Reading an Antibody Interface on an Archaeal Acylphosphatase

Let's begin with F28, a greasy aromatic residue at the end of a helix on our target, just before the loop at G29. The target is an archaeal acylphosphatase, one of a family of small enzymes that split acyl phosphates. Around F28 the site is mixed: L20 and L59 offer more nonpolar surface, K49, K52 and K58 bring positive charge, and E23 and E55 bring negative charge. Beyond them runs a strand edge, V62 to T64.

Target sequence: MPAVKITVHGIVQGVGYRALVAEIAKQFGIKGYIENMPDGSVEILAIGKKSKIEEFLKLINVDTKHGPQVHKIDSHAEEETDSYDTFEIS

The binder is an antibody Fv, a heavy-chain and a light-chain variable domain. Residues are numbered sequentially along each chain, not by an antibody scheme.

Starting heavy-chain and light-chain sequences: VH: QVQLQQSGADLVRPGASVKLSCTASGFTLDDYIMHWVKQRPEQGLEWIGRIIPDNGETKYAPKFQDKATLTADTSSNTAYLQLSSLTSEDTAVYYCGRYLKDESWGQGTTLTVSS VL: DIVMTQSQKLMSTSVGDRVSITCKASQIISMLVAWYQQKPGQSPKPLIYLENKRATGVPDRFTGSGSGTDFTLTINNVQSDDLADYFCLQAKEFPFTFGAGTKLELK

This is the structural model for those sequences.
């Protein structure tokens, strides 16, 4: 399965962002994980069909007055894997 | 042009089964998530379930778990809703839709269950 | 199941007005809220997804907002073409559930 490593910058920790992304991933059939990073960013491994990962990247780019505010998303391809059978919050 | 073409109106007897179809044009079905919705005037819109066409995974609302079966045929680009053991409560308009971004709905299929 | 309550069943307005249609969730939901427009004899048309993103082709006079349990669809500069039923939907958890709808009509 195609895999993409994603780094999300912004006001994305302590604001319900990981839970939101995990729900989007599960509804869209994306496997992998999401994890808060020490520098305040969020890391995501997204595993799935390339076209669905591309839509997932657009959907996680959210901005709300009282919750998550994404400022920047970086991504790069990773080695293909089938290591995950669900989407996990770490 | 993205379009979801649903099968025509159907009149069926109680106790029968019916299979409603939803054919996609302008996009490939297995690139999306497909949802089905029931609409009745007094009960509004009710989500039936969804299917992920590329692997066949389904989720159903509990009230439809023993009523509805969702399938997809990627070679014909068509999603199906099968309804079993029909009663008058199944009389409704049924919609298919692709989800989430660039959402599009079919025109609806009117199902009438009458003795 | 999450219950989505649209307390206003019917709203009367005039062309050019600003209208706010509300939807309240029975528990805290994140941004997984959508809004739909439906006219008689037609299928629902997507308006807003992810709480505040407009669907393709939807005019910018339609805006979505919310927090926690309270969500709002705002229509600025109401047009006669906006007279329809409006439904909210939560997509936070299965089963997805719709509000009962709000009918918008002219005075």
């Amino acid at each position: 399965m195609p895999a993409v490593k994603i780094t999300v910058h912004g006001i994305v920790q302590g604001v319900g962002y990981r839970a939101l992304v995990a729900e989007i991933a599960k509804q869209f059939g994306i496997k992998g994980y999401i994890e808060n990073m020490p520098d305040g960013s969020v890391e995501i491994l997204a595993i799935g069909k390339k076209s669905k990962i591309e839509e997932f990247l657009k959907l996680i780019n959210v901005d709300t007055k009282h919750g998550p505010q994404v400022h920047k998303i970086d991504s790069h391809a990773e080695e293909e894997t089938d290591s995950y059978d669900t989407f996990e919050i770490s | 042009q993205v379009q979801l073409q649903q099968s025509g109106a159907d009149l069926v007897r109680p106790g029968a089964s019916v299979k409603l179809s939803c054919t996609a044009s302008g996009f490939t079905l297995d690139d999306y998530i497909m949802h089905w919705v029931k609409q009745r005037p007094e009960q509004g819109l009710e989500w039936i379930g969804r299917i992920i066409p590329d692997n066949g995974e389904t989720k159903y609302a509990p009230k439809f778990q023993d009523k509805a079966t969702l399938t997809a045929d990627t070679s014909s680009n068509t999603a199906y809703l099968q309804l079993s053991s029909l009663t008058s409560e199944d009389t409704a308009v049924y919609y298919c839709g692709r989800y989430l971004k660039d959402e599009s709905w079919g025109q609806g299929t009117t199902l009438t269950v009458s003795s | 199941d999450i219950v989505m309550t649209q307390s206003q069943k019917l709203m009367s307005t005039s062309v050019g007005d600003r209208v706010s249609i509300t939807c309240k969730a029975s528990q805290i939901i994140s941004m997984l809220v959508a809004w739909y427009q439906q006219k008689p004899g037609q299928s629902p048309k997507p308006l807003i997804y992810l709480e505040n993103k407009r669907a393709t082709g939807v005019p910018d006079r339609f805006t979505g907002s919310g927090s926690g349990t309270d969500f709002t669809l705002t229509i600025n500069n109401v047009q006669s073409d906006d007279l329809a039923d409006y439904f909210c939907l939560q997509a936070k958890e299965f089963p997805f559930t719709f509000g009962a709808g709000t009918k918008l009509e002219l005075k």

Nothing here was measured at the bench: structures and binding effects alike are computational predictions.

In the starting model, the heavy-chain covers F28 with I33 and meets the lysines with acids: D30 and D31 at K49, D54 at K52. The light-chain lays M31 and L32 on L20, rests L50 on L59, and runs E51, N52 and K53 along the stretch from N61 to T64. Each variant below is compared with the parent sequence, meaning the best design so far. Try guessing each outcome as the substitution is named.

1. The first variant is heavy-chain Y99H, in CDR-H3. Predicted affinity falls sharply, and the parent sequence stays. In the parent, Y99 only grazes the target's Q27 and F28. With H99 the model offers no trustworthy placement, so there are no new contacts to read. One inference is that histidine, smaller and more polar than tyrosine, is a poorer neighbor for F28.

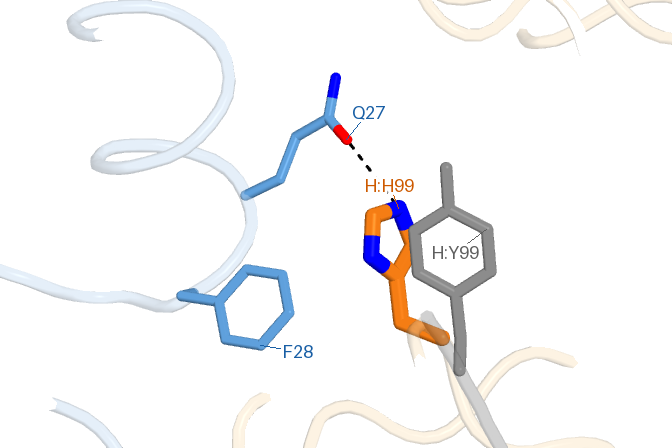
Close-up of heavy-chain Y99H near the target's Q27 and F28, with the old side chain gray, the new one orange and the target blue. In every panel, a dashed line is a polar contact in that particular model; a bond that most other predictions lack is treated as absent in the text.

2. Next come two substitutions together: heavy-chain K101G in CDR-H3 and light-chain L32E in CDR-L1. The pair is predicted to be strongly damaging, and neither is kept. Before the change, K101 sits near the target's K58, like charge facing like, while L32 rests on L20 and E23. The variant has no reliable pose. Glutamate would put a negative charge beside E23 and against greasy L20, a plausible part of the trouble, but the two substitutions can't be separated.

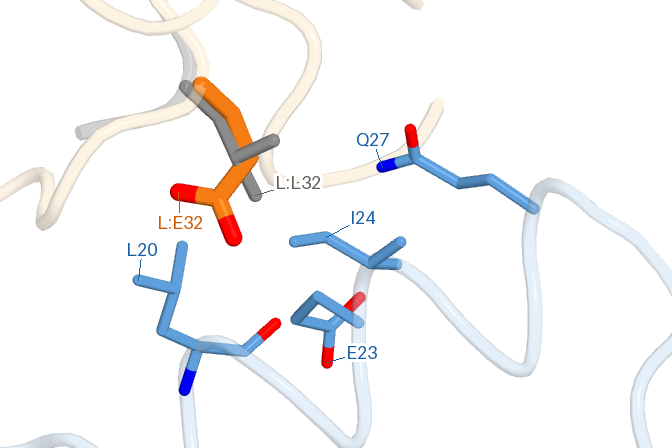
Light-chain L32E laid onto the earlier design's pose, with the target's L20, E23, I24 and Q27.

3. This variant carries heavy-chain L29I in CDR-H1 and I52M in CDR-H2. Predicted affinity rises, and both substitutions are carried forward. Residue 29 has no steady contact with the target before or after. Residue 52 goes from brushing G29 and K52 to resting on F28 and G29, and heavy-chain D31 gains contact with S51. Methionine's longer nonpolar side chain may suit F28, though L29I came along with it and its share is unknown.

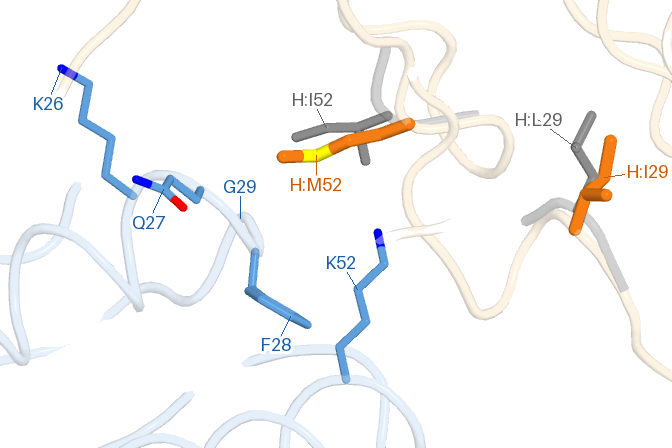
Close-up of heavy-chain L29I and I52M, with the target's K26, Q27, F28, G29 and K52.

4. Three substitutions now: heavy-chain M52F and K101R, and light-chain N52S in CDR-L2. The variant ranks far lower, so M52, K101 and N52 all remain. F52 still covers F28 and G29, and R101 gains a salt bridge with E55 while staying close to the like-charged K58. On the light-chain, N52 had hydrogen-bonded to the backbone of D63; S52 makes no steady contact, and E51's bond to T64 disappears too. Serine's shorter side chain may be unable to replace asparagine here, but the fall belongs to the trio.

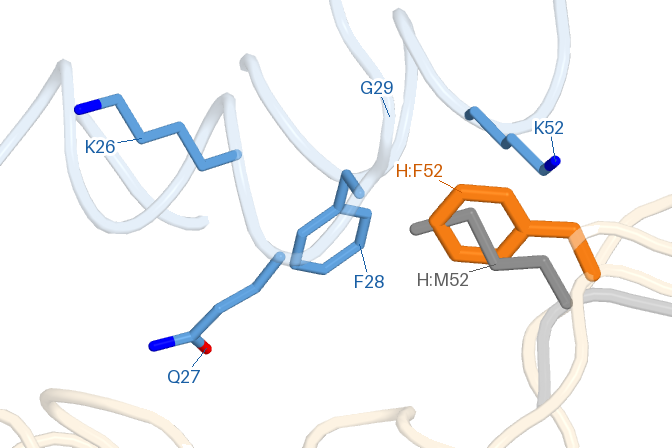
Close-up of heavy-chain M52F, with the target's K26, Q27, F28, G29 and K52.

5. Light-chain K53R, in CDR-L2, is tested alone. Predicted affinity falls, and K53 stays. Lysine makes one hydrogen bond, to the backbone of N61. Arginine makes more, to the backbones of K58, L59 and N61, and also touches L59. Yet E51 loses its hydrogen bond to T64. Perhaps the bulkier arginine disturbs its neighbor; in any case, a longer list of contacts doesn't bring a better prediction.

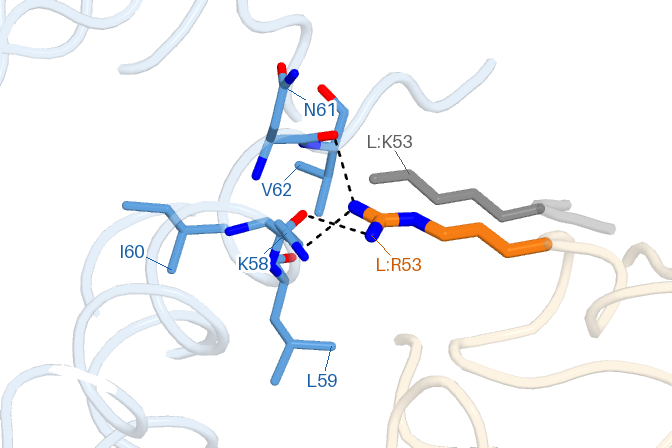
Close-up of light-chain K53R, with the target's K58, L59, I60, N61 and V62.

6. Here heavy-chain L100Y and K101D, both in CDR-H3, arrive with light-chain A55H in CDR-L2. The combination is predicted to be advantageous, and all three enter the parent sequence. L100 had no steady contact; Y100 reaches F28, E55 and L59. K101 had faced K58 with like charge; D101 forms a salt bridge with K58, and its backbone hydrogen-bonds to E55, although its side chain also sits near that acid. H55 touches nothing steadily, as A55 did before it. Trading repulsion at K58 for attraction is a sensible partial reason, not a proven one.

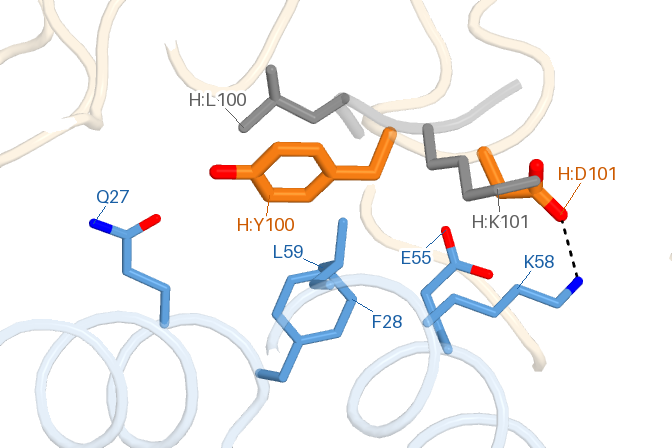
Close-up of heavy-chain L100Y and K101D, with the target's Q27, F28, E55, K58 and L59.

7. The next variant combines heavy-chain R50Y in CDR-H2, heavy-chain D101S in CDR-H3 and light-chain L50R in CDR-L2. Its predicted affinity drops steeply; none of the three is retained. R50 had only skimmed Q27, and Y50 has no steady contact. S101 keeps a hydrogen bond to E55 but, being uncharged, can't maintain the salt bridge with K58. Light-chain R50 still covers L59 and adds V62 and backbone hydrogen bonds to L59 and N61, while E51 and K53 lose theirs to T64 and N61. Which change costs most is left open.

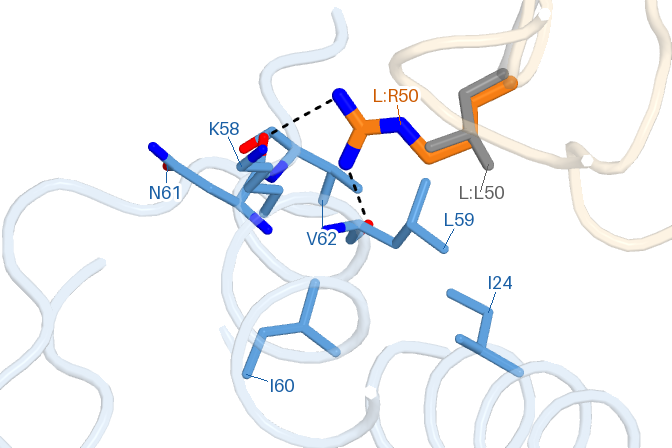
Close-up of light-chain L50R, with the target's I24, K58, L59, I60, N61 and V62.

8. Heavy-chain D54E, in CDR-H2, is a single substitution. It is predicted to be tolerated, with next to no change in affinity, and the parent sequence keeps D54. Both acids form a salt bridge with K52, and the longer glutamate also touches K49. Keeping the negative charge probably accounts for the near tie.

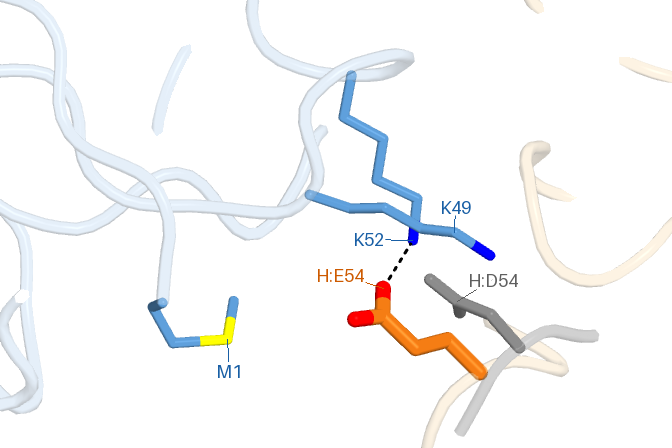
Close-up of heavy-chain D54E, with the target's M1, K49 and K52.

9. Heavy-chain Y100D, in CDR-H3, revisits a residue introduced earlier, this time alone. The variant ranks higher, and D100 joins the parent sequence. What it does at the interface is surprising: Y100 had covered F28, E55 and L59, whereas D100 touches only E55, an acid beside an acid. The listed contacts don't explain the gain.

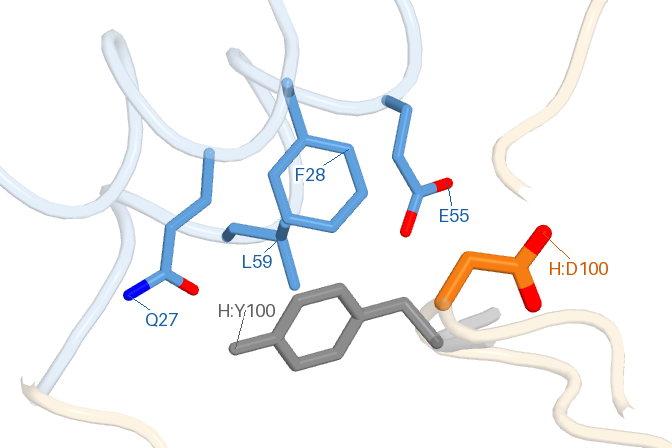
Close-up of heavy-chain Y100D, with the target's Q27, F28, E55 and L59.

10. Three substitutions again: heavy-chain D31E in CDR-H1, light-chain L32F in CDR-L1 and light-chain F96S in CDR-L3. Together they are predicted to be severely damaging, and the parent sequence is unchanged. It has D31 in a salt bridge with K49 and a hydrogen bond with S51, L32 on L20 and E23, and F96 against Q27. The variant yields no dependable pose. Serine does give up F96's large aromatic surface, but nothing here isolates that loss from the other two changes.

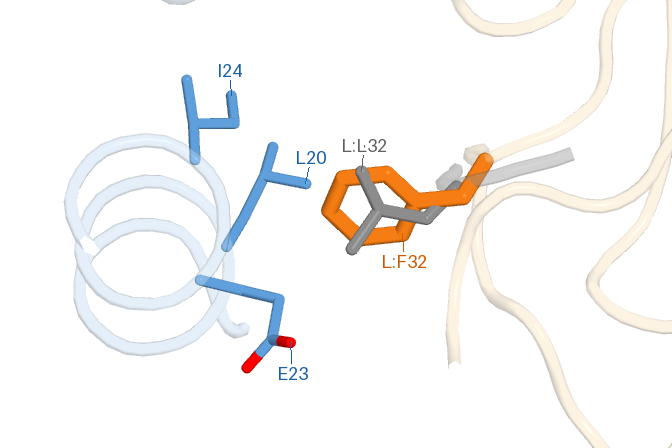
Close-up of light-chain L32F, with the target's L20, E23 and I24.

11. Light-chain S30D, in CDR-L1, stands alone. Predicted affinity falls, and S30 is kept. Serine makes only a glancing contact with L20, and aspartate makes no steady one. A charged group is likely a poor companion for that leucine.

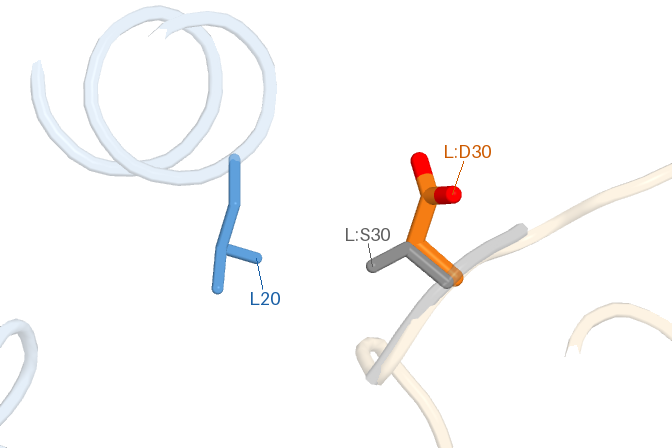
Close-up of light-chain S30D, with the target's L20.

12. This variant pairs heavy-chain D30Y, in CDR-H1, with light-chain E51Q, in CDR-L2. It ranks far lower, and both original residues stay. D30 held K49 through a salt bridge and a backbone hydrogen bond; Y30 merely rests against that lysine. E51's hydrogen bond to T64 is lost with Q51, as is heavy-chain D31's to S51. Neutral tyrosine can't supply the charge that K49 had been paired with, though E51Q may share the blame.

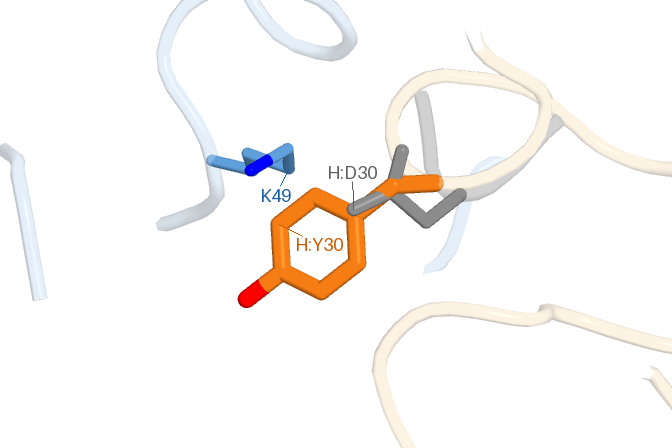
Close-up of heavy-chain D30Y, with the target's K49.

13. Now heavy-chain D101R comes with light-chain E51A and K53R. The trio is predicted to be highly damaging and is dropped. D101's salt bridge with K58 gives way to like charge, although R101 pairs with E55 instead and keeps the backbone hydrogen bond there. A51 can't reproduce E51's bond to T64. R53 gains backbone hydrogen bonds, but heavy-chain D31 loses its bond to S51, and light-chain M31 comes away from L20 and V62. The reversed charge at 101 may contribute; the contacts don't apportion the loss.

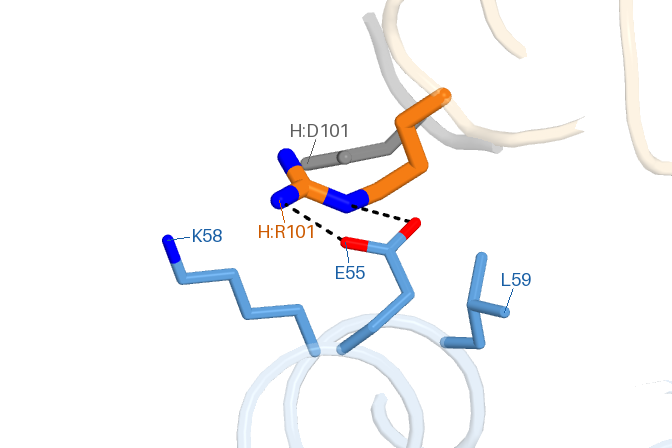
Close-up of heavy-chain D101R, with the target's E55, K58 and L59.

14. Heavy-chain D101Y tests the same CDR-H3 position by itself. Predicted affinity falls, so D101 remains. Tyrosine still touches E55 and K58, but the salt bridge with K58 and the backbone hydrogen bond to E55 are gone. The likely lesson is that mere contact with K58 doesn't make up for lost charge pairing.

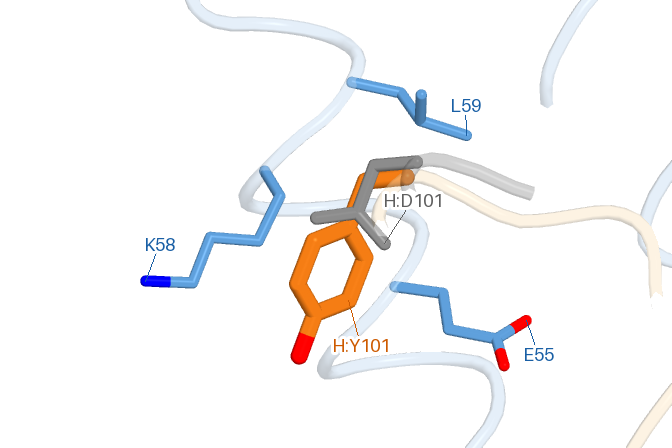
Close-up of heavy-chain D101Y, with the target's E55, K58 and L59.

15. Heavy-chain I33M, in CDR-H1, is another lone substitution. It is predicted to be damaging, and I33 stays. Isoleucine covers F28; methionine does too and also reaches Q27. The contacts give no reason for the drop.

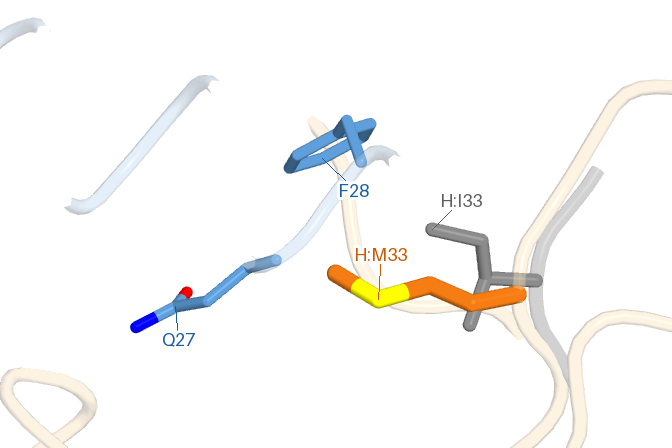
Close-up of heavy-chain I33M, with the target's Q27 and F28.

16. Heavy-chain I33L and Y99P are joined by light-chain S30A. Predicted affinity falls sharply, and none of these is adopted. L33 keeps its place on F28. Y99, which rests on F28 in the current parent, becomes a proline that scarcely meets it. A30 has no steady contact, and D31's hydrogen bond to S51 is lost. Proline has no aromatic ring to offer F28, a possible cause within an unresolved trio.

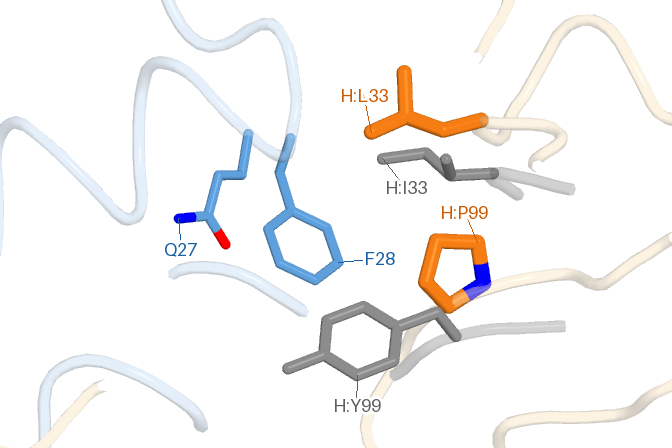
Close-up of heavy-chain I33L and Y99P, with the target's Q27 and F28.

17. The last variant joins heavy-chain D54N, in CDR-H2, to light-chain L32A, in CDR-L1. It ranks far lower, and the parent sequence stands. D54 had a salt bridge with K52, and L32 covered L20 and E23; the variant has no pose firm enough to show what replaces them. Asparagine lacks the charge and alanine is much smaller, so either could hurt.

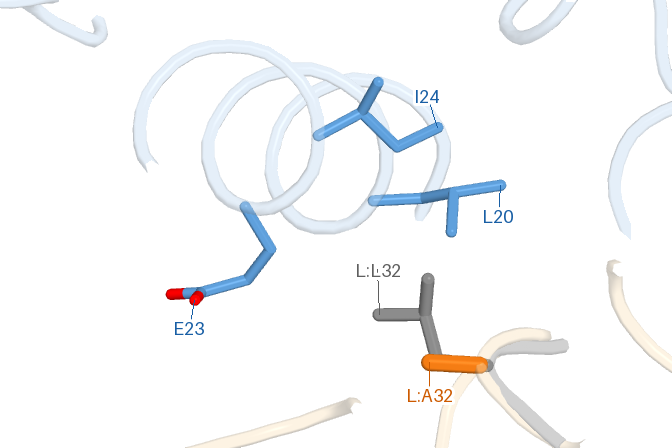
Light-chain L32A laid onto the earlier design's pose, with the target's L20, E23 and I24.

The best design overall is therefore the parent sequence left by variant 9. It differs from the start by heavy-chain L29I, I52M, L100D and K101D and light-chain A55H, and its predicted affinity is far higher.

Final heavy-chain and light-chain sequences: VH: QVQLQQSGADLVRPGASVKLSCTASGFTIDDYIMHWVKQRPEQGLEWIGRIMPDNGETKYAPKFQDKATLTADTSSNTAYLQLSSLTSEDTAVYYCGRYDDDESWGQGTTLTVSS VL: DIVMTQSQKLMSTSVGDRVSITCKASQIISMLVAWYQQKPGQSPKPLIYLENKRHTGVPDRFTGSGSGTDFTLTINNVQSDDLADYFCLQAKEFPFTFGAGTKLELK

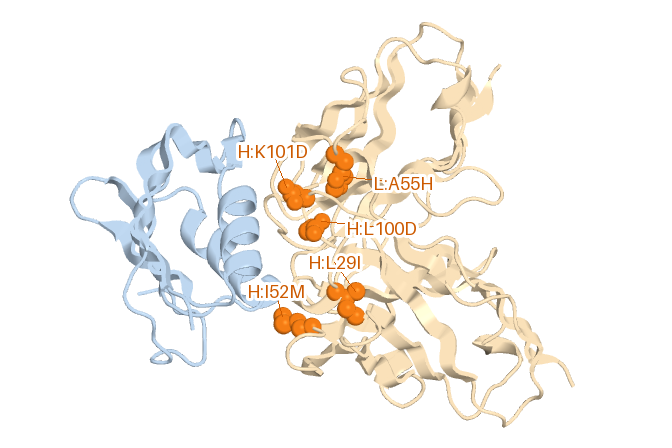
The whole final complex, target pale blue and binder pale orange, with side chains that differ from the start as orange spheres.

So what does this target want from a binder, as far as the predictions go? Around F28, they favor nonpolar and aromatic cover from the heavy-chain. I33 is preferred to methionine, and Y99 to histidine, each in a single-substitution test. M52 arrived in a favorable pair, while phenylalanine there was tried only within a losing trio.

Toward the lysines, the predictions favor acids. At heavy-chain 101, aspartate pairs with K58 and tyrosine alone ranks lower; glycine, serine and arginine appeared only in losing combinations. At 54, aspartate and glutamate are nearly equal, so the charge seems to matter more than the length. D30 and D31 both serve K49, but their replacements were never tested alone. Position 100 is a caution: aspartate beats tyrosine despite sitting near E55, for no visible reason.

On the light-chain, keep L32 nonpolar and leucine-sized against L20: glutamate, phenylalanine and alanine all sat in variants that fell sharply, though never alone. Avoid a negative charge at position 30. Keep K53, since arginine alone ranks lower despite its extra hydrogen bonds. E51 and N52 look worth preserving for their bonds to T64 and the D63 backbone, as do L50 on L59 and F96 on Q27, with the same doubt about combined changes. Above all, don't just count contacts: on this site, the predictions reward suitable ones.